# Editing a minibinder against ATPase inhibitor subunit zeta

Target, the zeta subunit from Inquilinus: MTSLDSRERAIEAAFQHDQETAFRIRTRRDRLLGFWAAELIGFAGAVADAYAADLVAEGVEQRQGSAIARKVRHDLAAHGVSLSAHRLGRKIDALERLARQQVMDESGALAKE

Starting binder, 86 residues: DNVEVGGILLARKEIELDLDDGSTIILPVEVVLSVEMSEAEVQRIIEAEQKKAAKRISGPEDLMIAKRLIHNFIKNAWAELKANNQ

In silico complex, binder last:
Amino acid sequence: MTSLDSRERAIEAAFQHDQETAFRIRTRRDRLLGFWAAELIGFAGAVADAYAADLVAEGVEQRQGSAIARKVRHDLAAHGVSLSAHRLGRKIDALERLARQQVMDESGALAKE
Amino acid sequence: DNVEVGGILLARKEIELDLDDGSTIILPVEVVLSVEMSEAEVQRIIEAEQKKAAKRISGPEDLMIAKRLIHNFIKNAWAELKANNQ
Repeated sequence: MTSLDSRERAIEAAFQHDQETAFRIRTRRDRLLGFWAAELIGFAGAVADAYAADLVAEGVEQRQGSAIARKVRHDLAAHGVSLSAHRLGRKIDALERLARQQVMDESGALAKE
Repeated sequence: DNVEVGGILLARKEIELDLDDGSTIILPVEVVLSVEMSEAEVQRIIEAEQKKAAKRISGPEDLMIAKRLIHNFIKNAWAELKANNQ
């Protein structure tokens, strides 16, 4: 066993942690986006919850952020809410920043225990 | 937020709106709704609240978002009031 082997395992662990963090941020962003879109459409309660859950599930399967934006814009238009791709993109960026803050706050709270 | 007594509802919400320029504003909405109101009466209340919001919002997409959020809040509150008083 060498110190080089220990460093390689540490590098691999950090990479997997970063991937898990990125996944949690993206998932949180998509849920926040789903609730926001549901509110614009007029969904409430369980219907809003289901829409957000479906959007999160779509984001997990698609792996590309542009697919989520296209779906949300399409769903909004189907319910009479016409937004430019640019305006929706700015909202998604704002929600990603909020999602990152929330995930990091949760990770910091867990680390203190 | 909402207080209901005898088919009358005080519907109250502080709508947080992220504007296109990156700033955030709070749109307070406080309206009194009744199970006995007509669709036309509720629509006038919605339009009055939307008009107030329009004074603070200059971007057309931001205004459309605000109007939609105000409309949906008041409509959903009124629908719930009617459902609770069937």

The binder's second helix lies against target Glu39, Leu40 and the stretch from His79 to Ser84. Its second strand and the adjoining loop face target Arg87, Arg90 and Lys91. All structures and binding outcomes here are computed, not measured.

## Round 1

Threonine goes in place of binder Glu16, glutamate in place of Asp20 and glutamine in place of Met64. Glu16 has no lasting contact, Asp20 engages target Arg87 and Arg90, and Met64 rests on target Val81.

The modelled interface improves, and all three edits are kept. Glu20 gains a hydrogen bond to target His86, and Gln64 one to the target's Ser82 backbone. Either could contribute, but neither is tested alone.

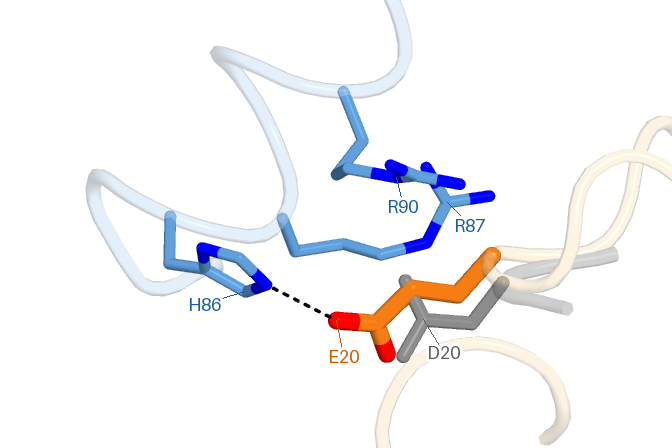
Glutamate (orange) in place of Asp20 (gray), near target His86, Arg87 and Arg90 (blue). The close-ups each come from a single predicted structure, whose polar contacts are dashed; the discussion ignores those that don't recur across predictions.

## Round 2

Phenylalanine is tried in place of Leu69, a helix residue touching target Glu39 and Leu40.

Predicted binding is unchanged, so leucine stays. The ring also reaches target Trp36, but lost hydrogen bonds to target Ser84 and His86 may offset that.

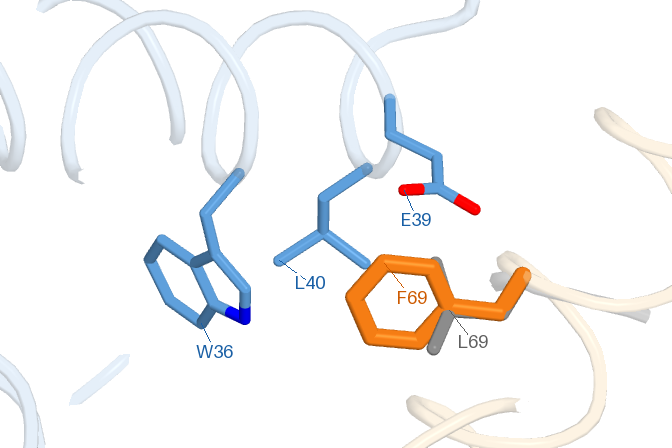
Phenylalanine in place of Leu69, with target Trp36, Glu39 and Leu40.

## Round 3

Leucine goes in place of Ile65, which sits against target Leu40 and Leu83.

The model sees little difference, and isoleucine remains. Leucine touches the same pair, suggesting this hydrophobic patch accepts either shape.

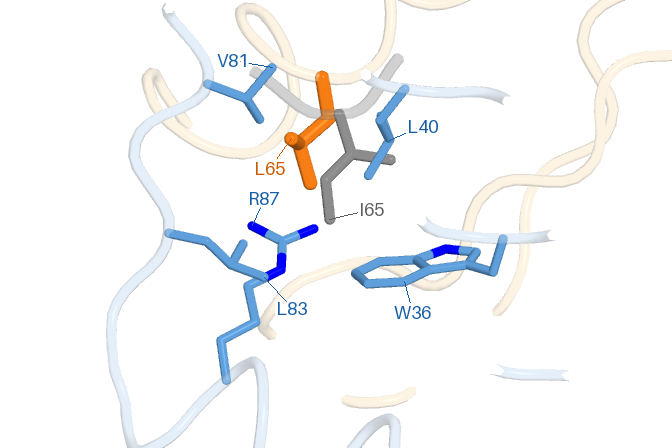
Leucine in place of Ile65, among target Trp36, Leu40, Val81, Leu83 and Arg87.

## Round 4

Glycine goes in place of Asp18, a strand residue with a salt bridge to target Lys91 and a backbone hydrogen bond to target Arg87.

Predicted binding holds level, and the edit is not kept. Only the backbone bond survives, so the salt bridge seems to add little in this pose.

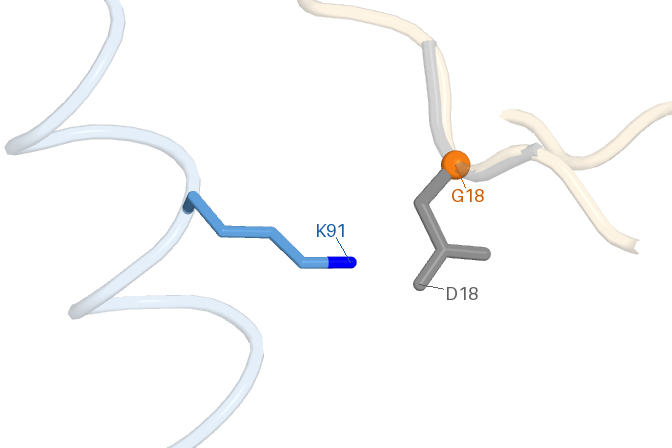
Glycine in place of Asp18, near target Lys91.

## Round 5

Next comes phenylalanine in place of Leu19, which only grazes target Arg87.

This is predicted to stabilize the complex and is carried forward. The ring merely brushes target Arg90, but binder Asp18 shifts its backbone bond to that arginine and now touches target Ala94. The benefit may come from repositioning the strand.

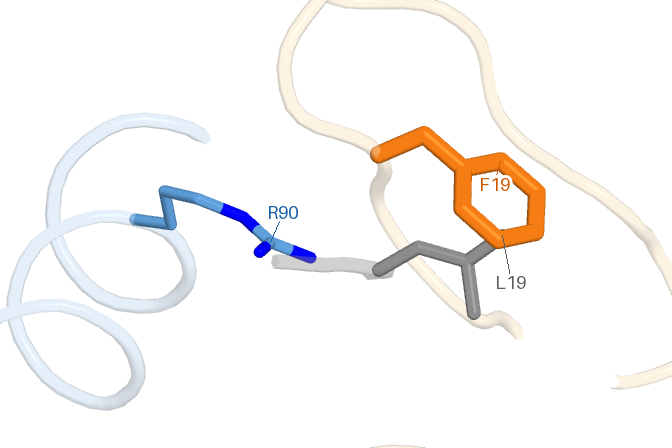
Phenylalanine in place of Leu19 near target Arg90, with the old binder overlaid on the new pose.

## Round 6

The edits are arginine in place of Lys13, glutamate in place of Asp18 and glutamate in place of Asn76. Lys13 pairs with target Glu39, Asp18 contacts target Arg90, Lys91 and Ala94, and Asn76 skims the target's Gly42 loop.

The modelled interface deteriorates sharply, and the set is dropped. Both salt bridges persist, though position 18 leaves target Ala94 and its backbone bond returns to Arg87. The contacts identify no single culprit.

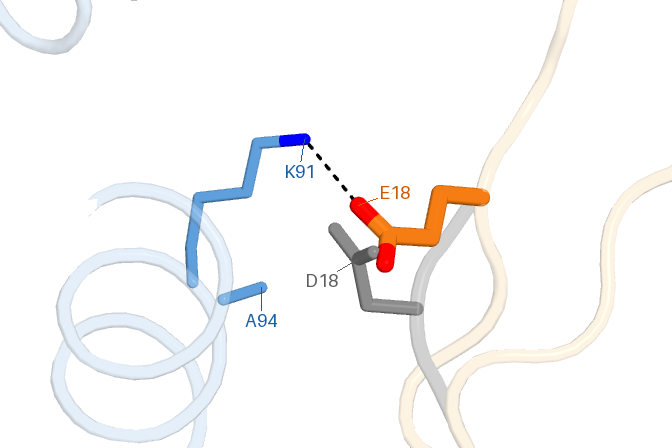
Glutamate in place of Asp18, with target Lys91 and Ala94.

## Round 7

Serine goes in place of Ala54, a first-helix residue with no lasting target contact.

Predicted binding is unchanged, and alanine stays. Serine is equally out of reach, which probably explains the tie.

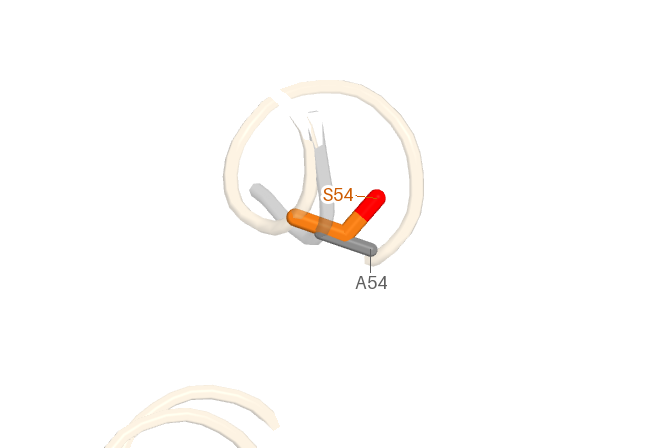
Serine in place of Ala54, with no target residue nearby.

## Round 8

Valine is tried in place of Phe19, which lightly touches target Arg90.

The variant is less likely to bind, by the model, so phenylalanine stays. Binder Asp18 loses target Ala94, and binder Glu20 loses its bond to target His86. As in round 5, bulk here appears to position the neighbours.

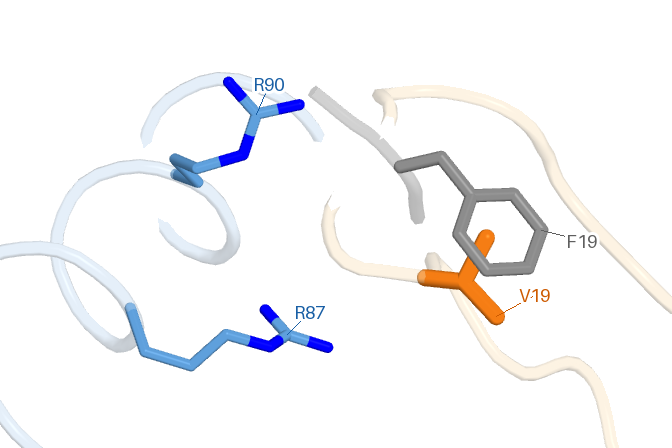
Valine in place of Phe19, beside target Arg87 and Arg90.

## Round 9

Serine goes in place of Asp18, aspartate in place of Gly22 and alanine in place of Leu69. Asp18 contacts target Arg90, Lys91 and Ala94, Gly22 grazes target Arg97, and Leu69 covers target Glu39 and Leu40.

Predicted binding is greatly reduced, and none is kept. Asp22 gains a salt bridge to target Arg97, but Ser18 loses target Lys91 and Ala94, and Ala69 misses target Leu40. Those losses plausibly outweigh the gain.

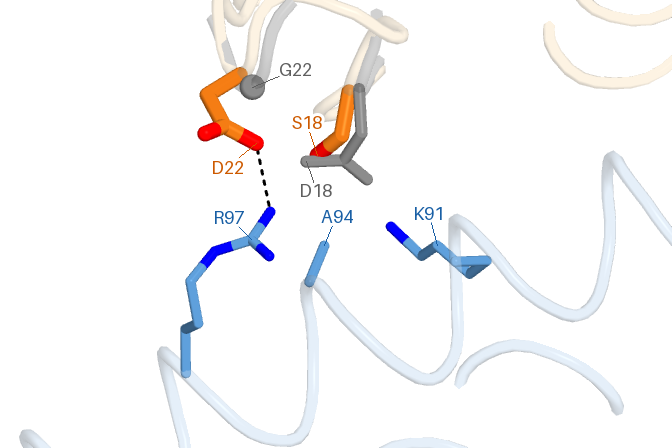
Serine in place of Asp18 and aspartate in place of Gly22, with target Lys91, Ala94 and Arg97.

## Round 10

Glutamine goes in place of Lys55, on the first helix and clear of the target.

The prediction hardly moves, so lysine remains. Glutamine finds no partner either, and this charge seems unimportant to the interface.

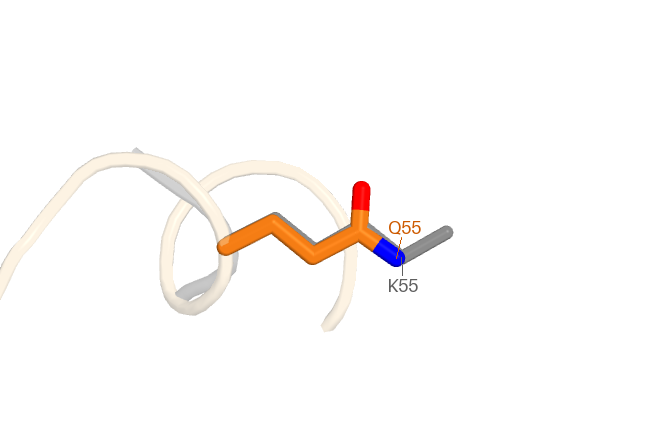
Glutamine in place of Lys55, with no target residue close by.

## Round 11

Glutamate in place of Asp18 is now tried alone. The aspartate bonds to target Arg90 and Lys91 and touches Ala94.

Predicted binding is improved, making this the best design so far. Glu18 keeps those contacts and adds a salt bridge to target Arg87, probably through its longer reach. Binder Thr16 also gains a backbone bond to target Lys91. Round 6's drop therefore likely came from the other edits or the combination.

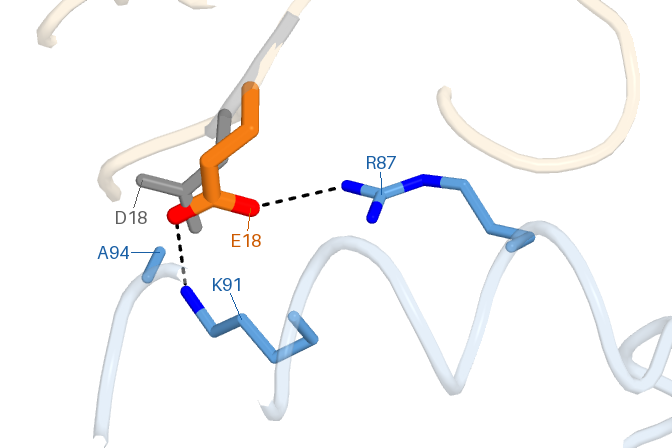
Glutamate in place of Asp18, with target Arg87, Lys91 and Ala94.

## Round 12

Glutamine goes in place of Thr16, methionine in place of Glu61 and valine in place of Leu69. Thr16 bonds to target Lys91, Glu61 hydrogen-bonds to target Ser84 and touches Arg87, and Leu69 meets target Glu39 and Leu40.

The set is expected to hurt badly and is discarded. The model cannot place this binder reliably, so there are no contacts to interpret.

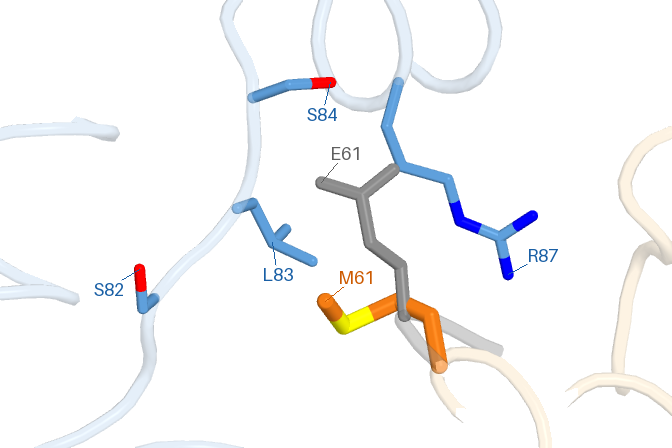
Methionine in place of Glu61, near target Ser82, Leu83, Ser84 and Arg87.

## Round 13

This round puts histidine in place of Lys13, tyrosine in place of Glu61 and asparagine in place of Gln64. The old residues bond to target Glu39, Ser84 and Ser82, respectively.

The changes are predicted to destabilize the complex severely and are dropped. His13 offers only a hydrogen bond, Asn64 loses contact, and binder Glu18 loses its bonds to target Arg87 and Arg90. Tyr61's added packing on target Ser82 and Leu83 apparently cannot compensate.

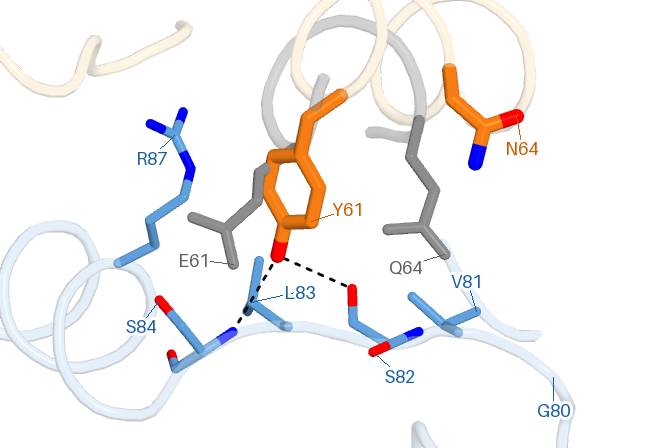
Tyrosine in place of Glu61 and asparagine in place of Gln64, along target Gly80 to Ser84 and Arg87.

## Round 14

Tyrosine goes in place of Phe19, glutamine in place of Glu20 and arginine in place of Asp62. Phe19 brushes target Arg90, Glu20 bonds to target His86 and Arg90, and Asp62 bridges target Arg87 and Arg90.

Predicted binding falls steeply, and the edits are set aside. No dependable pose emerges. Removing two negative charges and adding a positive one beside the target's arginines is a plausible cause.

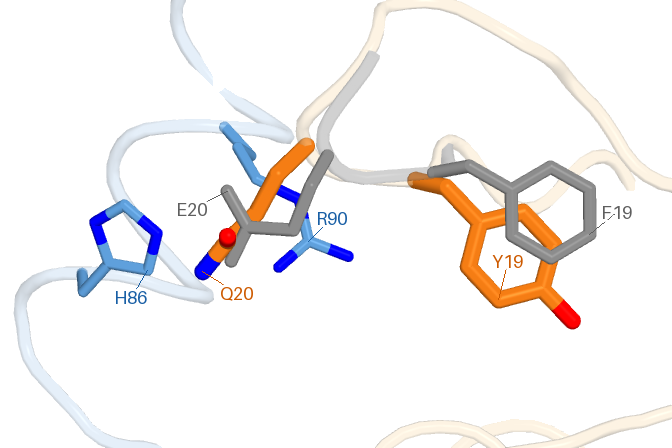
Glutamine in place of Glu20 and tyrosine in place of Phe19, overlaid on the earlier pose near target His86 and Arg90.

## Round 15

Isoleucine goes in place of Leu17, aspartate in place of Glu20 and serine in place of Asp62. Leu17 grazes target Arg87, Glu20 holds target His86 and Arg90, and Asp62 pairs with both arginines.

By the model, this variant is far less likely to bind, and it is not kept. Asp20 pairs with target Arg87 but misses His86, while Ser62 trades two salt bridges for one hydrogen bond. A thinner charge network may be responsible.

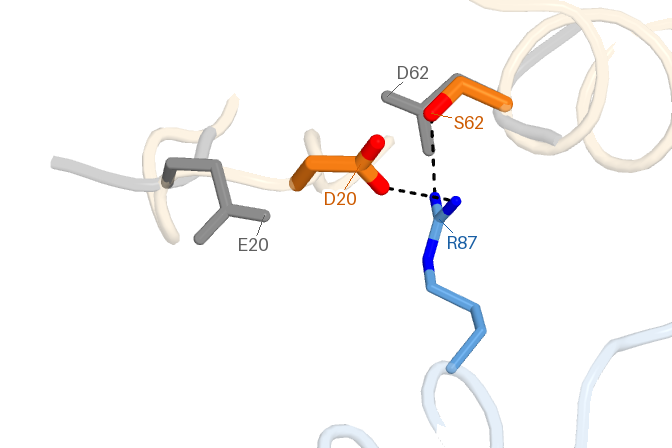
Aspartate in place of Glu20 and serine in place of Asp62 near target Arg87, with the old binder overlaid on the new pose.

## Round 16

Tryptophan is tried in place of Glu61, which hydrogen-bonds to the side chain and backbone of target Ser84 and touches Arg87.

The modelled interface deteriorates greatly, so glutamate stays. Trp61 contacts target Ser82, Leu83 and Arg87 but loses Ser84, and binder Glu18 loses its bonds to both target arginines. This spot seems to need an acidic hydrogen-bond acceptor, consistent with rounds 12 and 13.

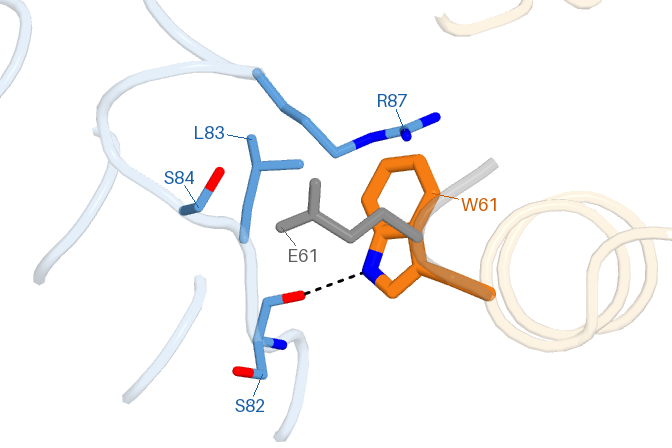
Tryptophan in place of Glu61, with target Ser82, Leu83, Ser84 and Arg87.

## What this target wants

The best design overall comes from round 11: DNVEVGGILLARKEITLEFEDGSTIILPVEVVLSVEMSEAEVQRIIEAEQKKAAKRISGPEDLQIAKRLIHNFIKNAWAELKANNQ

It carries Thr16, Glu18, Phe19, Glu20 and Gln64, and its confidently modelled interface is far better than the starting one.

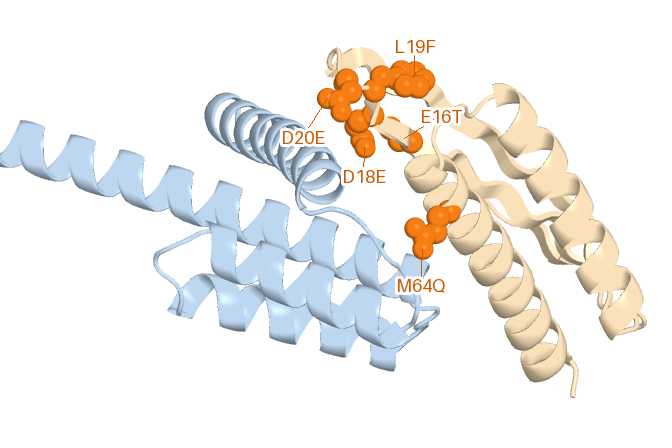
The final complex, with the target pale blue, the binder pale orange and changed side chains as orange spheres.

The predictions favor acidic side chains facing target Arg87, Arg90 and Lys91: glutamate at binder positions 18 and 20, and aspartate at 62. They also favor Glu61 against target Ser84, and a bulky phenylalanine at 19 despite its slight contact.

Around target Leu40, the model favors hydrophobic packing, with isoleucine or leucine at binder position 65 and leucine or phenylalanine at 69. Binder Lys13 pairs with target Glu39, while binder Gln64, Arg68 and Asn72 bond to the target's backbone, though their individual value is untested.

The predictions argue against tryptophan at 61 and valine at 19. Shrinking binder Leu69 or removing the charge at 62 also looks risky, although both were tried only alongside other edits.